Mutational analysis of a minibinder against a Corynebacterium MmcQ/YjbR family DNA-binding protein

Target sequence: MSLSPSLHSLVRDVALQQANAEEMPFAGTWEAFKVKGKWFALLGMLNGKQILNVKVDPFEGERLRETYRGITPGYHMNKRHWITITEGEDVPAELVKELVVDSYRLVSGL

Starting sequence of the 81-residue binder: SSEEVMLKHGVSKEAVKEILKTFESLREMVVKDPNKAVRVFNGKLKGLAKKYGLTKEQIDVVKAQMEGFTLQVVEAAQDAQ

This is the structural model for those sequences.
Amino acid sequence: MSLSPSLHSLVRDVALQQANAEEMPFAGTWEAFKVKGKWFALLGMLNGKQILNVKVDPFEGERLRETYRGITPGYHMNKRHWITITEGEDVPAELVKELVVDSYRLVSGL
Amino acid sequence: SSEEVMLKHGVSKEAVKEILKTFESLREMVVKDPNKAVRVFNGKLKGLAKKYGLTKEQIDVVKAQMEGFTLQVVEAAQDAQ
């Protein structure tokens, strides 16, 4: 049963539900989701695993990194304002969805 | 760093220096049109690969470093807005 979608599929579904969100290919192998010309979620690969970069409040980012092995400082991003979520670790799907929405809100000013 | 990653995979110091210089030369293009910048870099990489005898693995590593450079540059420009 394919009810446990991949990290990228889960993120794509949630990100494209957000008002005025656009998906576009980026930098060869990445995919970016934008609102008002700014990225709020990026999909990539690291060491054969799917990853997600999202923007976070720095205080929440620190808490998340301390709580979840699957959450690390933003890969190729500002380490205070971005986190990376790695597929196949300890991060629940519901939290992934929440973090995508929170990033969208931070970037869009809501 | 990109330098460390490329050196670890056996890209010569001379090649790394020229690759990083090429990244920097594309910074303005990355801000304006990041996908074009990657295409232009990949075109230049063909010549660098021939010049320095880069293996397929090394070419893939260099491409990954250009993607990372592109992310860093666009994210920094976004945060400055």

The site on this MmcQ/YjbR family protein comprised strands bearing Phe26, Trp30, Lys38, Trp39, Leu42 and Trp82, together with loops that included Ala27 to Thr29 and Tyr75 to Asn78. The binder approached this largely aromatic surface with its third and fourth helices. All structures and binding effects described here were computed, and none was measured. Each round tested one mutation on the working design, the best sequence found up to that point.

Round 1. Mutation of Pro34 to Tyr, in the binder's third helix, reduced predicted binding. Both residues lay against target Phe26, so the larger ring found no new partner. Binder Leu71 reached target Trp39, but binder Thr70 left target Ala27 and binder Glu75 lost its hydrogen bond to the target's Asn78 backbone. Proline may have suited the local helix geometry better.

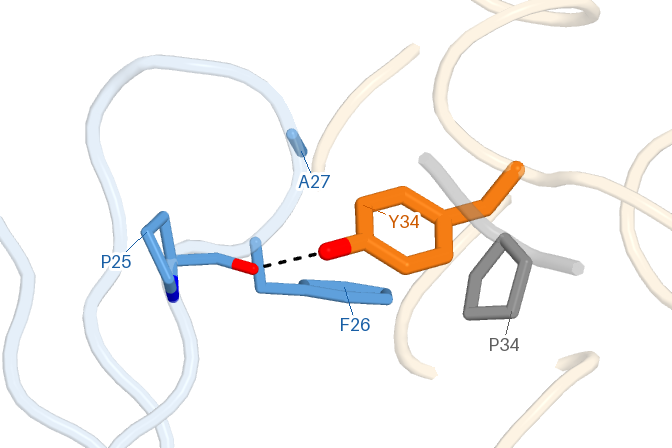
Binder Pro34 to Tyr beside target Pro25, Phe26 and Ala27, with the old side chain gray, the new one orange and target residues blue. Dashes in these pictures mark polar contacts in a single prediction; the discussion ignores those that don't recur across predictions.

Round 2. Predicted affinity decreased when the neighbouring binder residue, Asn35, was changed to Trp. Asparagine had formed hydrogen bonds to the target backbone at Pro25 and Ala27, whereas tryptophan only rested against Pro25 and Phe26. Exposed backbone was probably better served by a small polar partner than by a bulky ring.

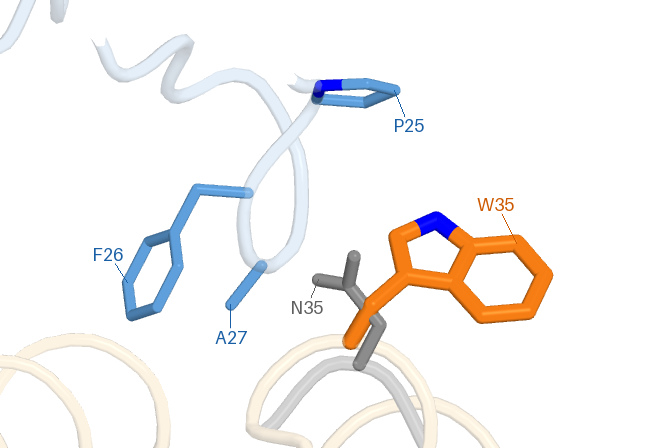
Binder Asn35 to Trp, with target Pro25, Phe26 and Ala27.

Round 3. Thr70 to Tyr, in the binder's fourth helix, left predicted binding essentially unchanged. Threonine had touched target Phe26 and Ala27, and tyrosine kept only Phe26. Binder Leu71 gained contact with target Trp39, while binder Asn35 lost its hydrogen bond to target Ala27. The mutation was not retained.

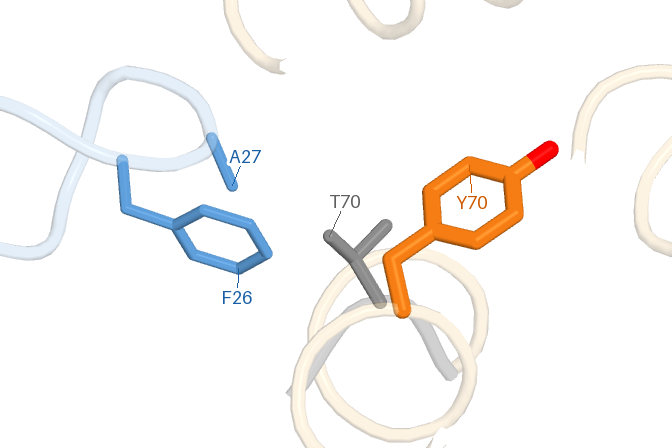
Binder Thr70 to Tyr near target Phe26 and Ala27.

Round 4. At the binder's C-terminus, Gln81 to Asp was predicted to be harmless but unhelpful. Glutamine had lain against target Lys38, which the shorter aspartate hardly reached. Despite their opposite charges, no salt bridge formed, and Gln81 stayed.

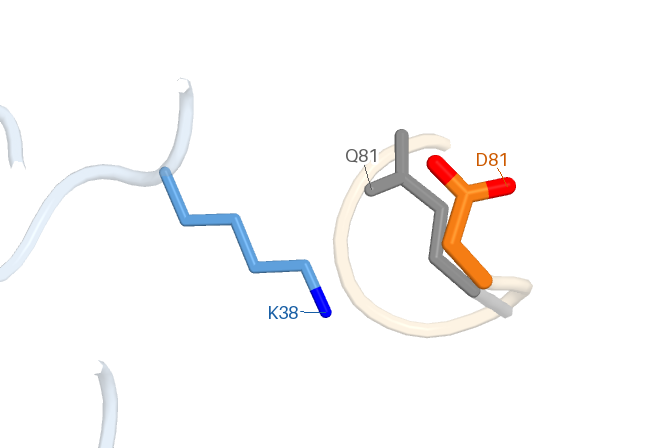
Binder Gln81 to Asp, with target Lys38.

Round 5. Changing Gln78 to Glu, late in the binder's fourth helix, made little difference to predicted affinity. Glutamate still packed against target Trp39 but gave up glutamine's hydrogen bond to that residue's backbone and its contact with target Lys38. These interactions appeared dispensable, although the working design kept glutamine.

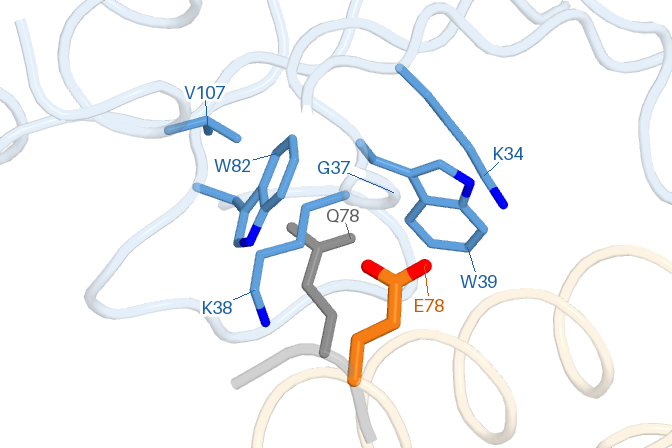
Binder Gln78 to Glu among target Lys34, Gly37, Lys38, Trp39, Trp82 and Val107.

Round 6. Gly68 to Gln, in the same helix, was predicted to be harmful. Glycine had only grazed target His76, whereas glutamine packed against it and formed a hydrogen bond. Meanwhile, binder Leu71 reached target Trp39 and binder Glu67 lost its packing against target Trp30. The contacts did not clearly explain the decline, and an added hydrogen bond was no guarantee of improvement.

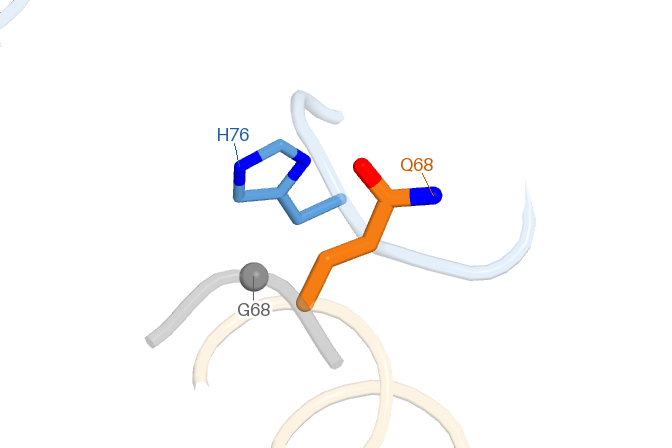
Binder Gly68 to Gln beside target His76.

Round 7. Predicted binding was about the same after binder Gln72 was shortened to Ala. Packing against target His76 gave way to a hydrogen bond between the two backbones. The long side chain therefore seemed inessential, but its removal offered no advantage and was not adopted.

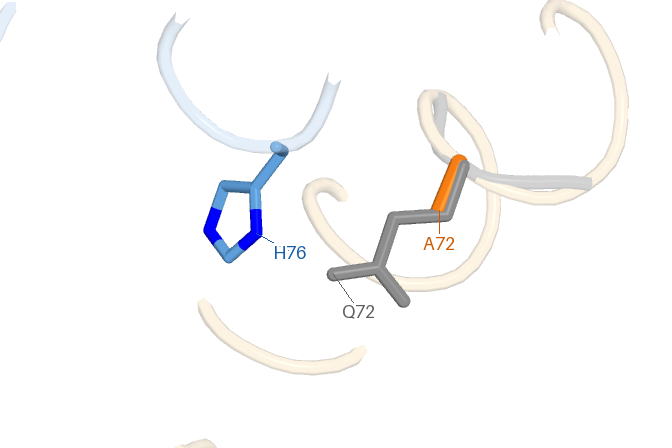
Binder Gln72 to Ala, with target His76.

Round 8. Asp79 to Leu, near the end of the binder's fourth helix, had no appreciable effect on predicted affinity. Aspartate's salt bridge with target Lys55 disappeared, and leucine found no stable partner. Binder Gln78 also lost its contact with target Lys38 and its hydrogen bond to target Trp39. Aspartate was kept, though its salt bridge seemed to contribute little, as is common for ion pairs exposed to water.

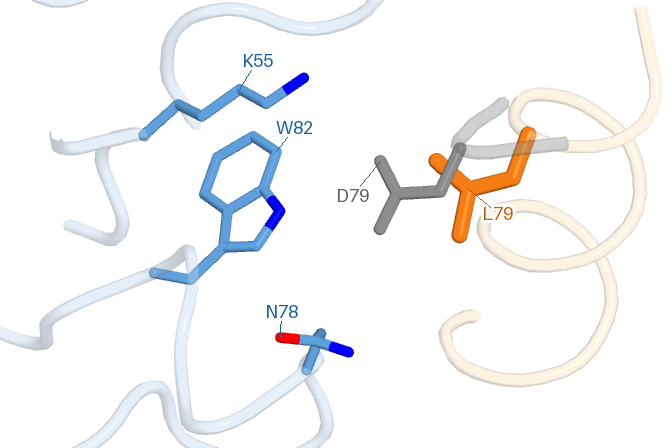
Binder Asp79 to Leu near target Lys55, Asn78 and Trp82.

Round 9. With binder Gln81 changed to Met, predicted binding was unchanged. Methionine lay along target Lys38 much as glutamine had, and was not carried forward. Together with the aspartate result, this suggested that the terminal position was largely indifferent to side-chain chemistry.

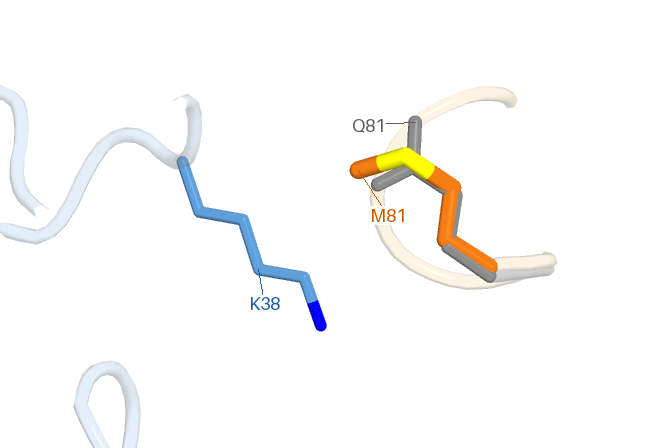
Binder Gln81 to Met beside target Lys38.

Round 10. Mutation of binder Thr70 to Val improved predicted binding, and valine entered the working design. It kept the contact with target Phe26 and dropped that with Ala27, while binder Leu71 reached target Trp39. Tyrosine had produced these same changes without benefit, so they could not alone explain the gain. Valine replaces threonine's hydroxyl with a methyl group, and a compact, wholly nonpolar side chain plausibly suited the Phe26 ring best.

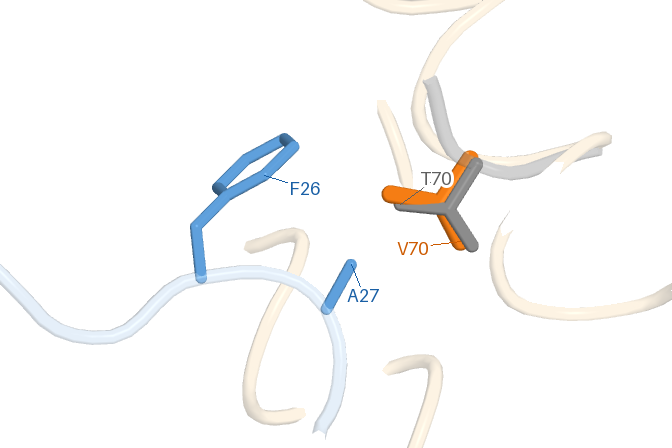
Binder Thr70 to Val, with target Phe26 and Ala27.

Round 11. Predicted affinity decreased sharply with Glu75 to Lys in the binder's fourth helix. Glutamate had packed against target Met77, Asn78 and Trp82, and lysine exchanged Asn78 for Trp39. The salt bridge between binder Asp79 and target Lys55 also broke, but its loss had been tolerated in round 8. The charge reversal was a likelier cause, since lysine cannot accept hydrogen bonds with its side chain and may have been repelled by nearby target lysines.

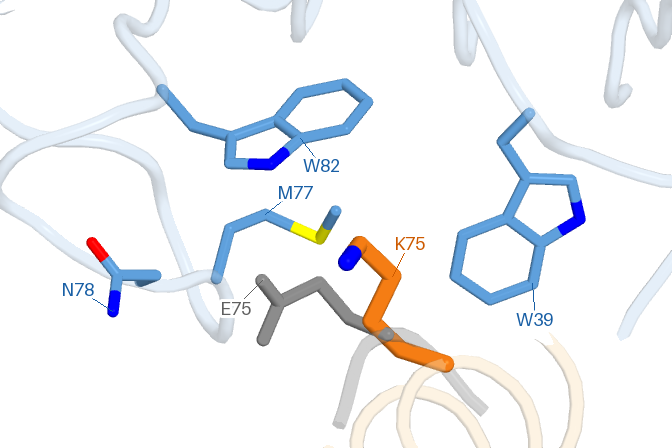
Binder Glu75 to Lys among target Trp39, Met77, Asn78 and Trp82.

Round 12. Leu71 to Phe, midway along the binder's fourth helix, increased predicted affinity and was carried forward. Leucine had been surrounded by target Phe26, Trp30, Trp39, His76 and Met77. Phenylalanine kept all of these and also reached Leu42, apparently filling the hydrophobic pocket more completely. Binder Glu67 gained packing and a hydrogen bond with target His76 while leaving Ala27, and binder Glu75 shifted its packing from target Trp82 to Trp39. The salt bridge to target Lys55 was again lost.

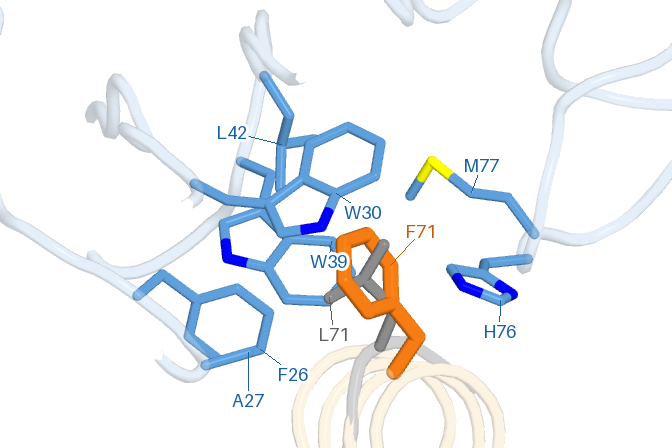
Binder Leu71 to Phe among target Phe26, Ala27, Trp30, Trp39, Leu42, His76 and Met77.

Round 13. Changing binder Phe71 to His greatly reduced predicted binding. Histidine retained the pocket contacts except that with target Leu42, and binder Glu67 lost its packing against target Trp30 and its interactions with His76. Leucine had also fallen short of Leu42, so the size of the penalty probably reflected the burial of a polar ring among hydrophobic side chains. Phenylalanine remained.

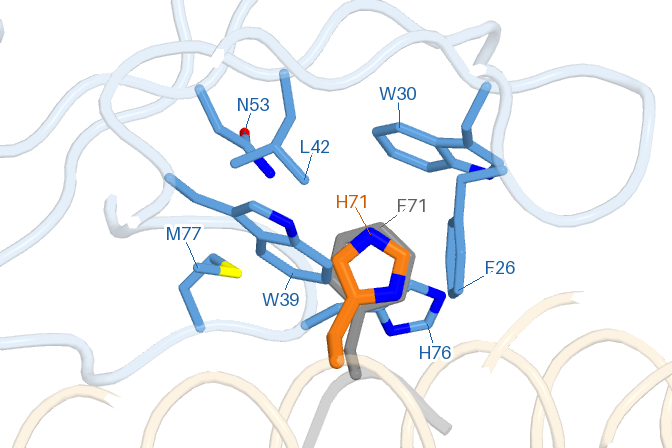
Binder Phe71 to His among target Phe26, Trp30, Trp39, Leu42, Asn53, His76 and Met77.

Round 14. Binder Gly68 to Lys was predicted to be neutral and was not kept. Lysine packed against target His76, which glycine had scarcely touched, while binder Glu75 lost a hydrogen bond to target Trp82. Neither this side chain nor glutamine, tested in an earlier working design, turned closer contact with His76 into an advantage.

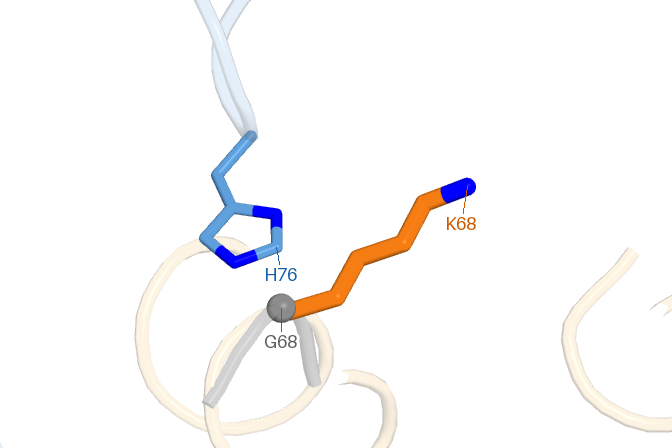
Binder Gly68 to Lys beside target His76.

Round 15. Ala64 to Leu, earlier in the binder's fourth helix, left predicted affinity much as it was. Like alanine, leucine made only glancing contact with target Tyr75 and His76. The extra bulk added no firm packing, and the working design stayed the same.

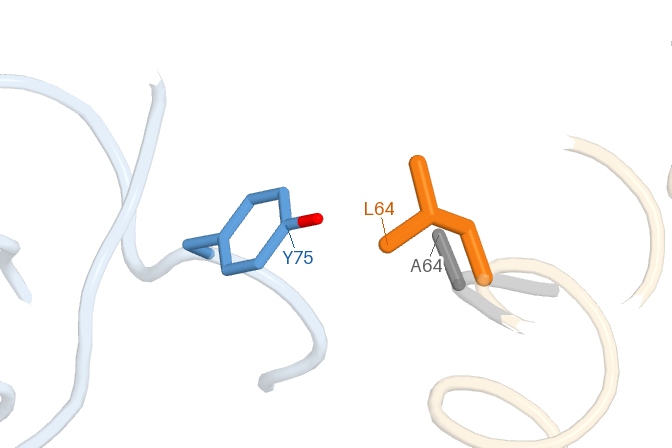
Binder Ala64 to Leu near target Tyr75.

Round 16. Binder Ala64 to Ile was predicted to be helpful and joined the working design. Isoleucine also remained at the fringe of target Tyr75 and His76, so the contacts did not explain the improvement. Since leucine had made no difference, shape may have mattered more than hydrophobicity alone.

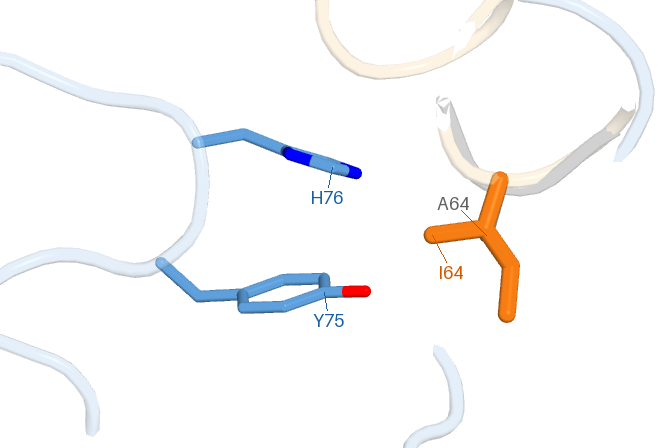
Binder Ala64 to Ile, with target Tyr75 and His76.

The best design overall combined Ala64 to Ile, Thr70 to Val and Leu71 to Phe. Its predicted binding was greatly improved over the start, and its interface was modelled with confidence.

Final sequence: SSEEVMLKHGVSKEAVKEILKTFESLREMVVKDPNKAVRVFNGKLKGLAKKYGLTKEQIDVVKIQMEGFVFQVVEAAQDAQ

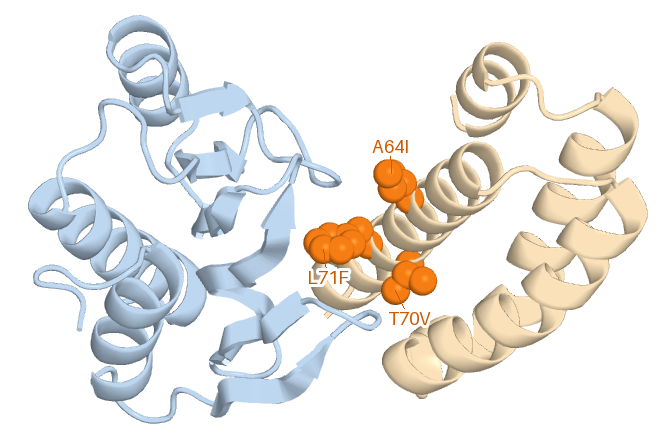
The whole final complex, with the target pale blue, the binder pale orange and the side chains that differ from the start as orange spheres.

Taken together, the predictions favored a hydrophobic aromatic anchor at binder position 71, filling the pocket formed by target Phe26, Trp30, Trp39, Leu42, His76 and Met77. Beside it, they favored a compact nonpolar residue at position 70 against target Phe26, and, for less clear reasons, isoleucine at position 64. Binder Pro34, Val38 and Val74 completed the packing around target Phe26, Ala27 and Trp39, although the two valines were never varied.

Polar residues bordered this core in the final model. Binder Asn35 formed hydrogen bonds to the target backbone at Pro25, Ala27 and Gly28, binder Glu75 to the target's Asn78 backbone and Trp82, and the untested binder Glu67 to target Trp30 and His76. Binder positions 72, 78, 79 and 81 tolerated the substitutions tried but gained nothing. The predictions argued against large aromatic residues at positions 34 and 35, glutamine at 68 and, most strongly, a polar ring at 71 or a positive charge at 75.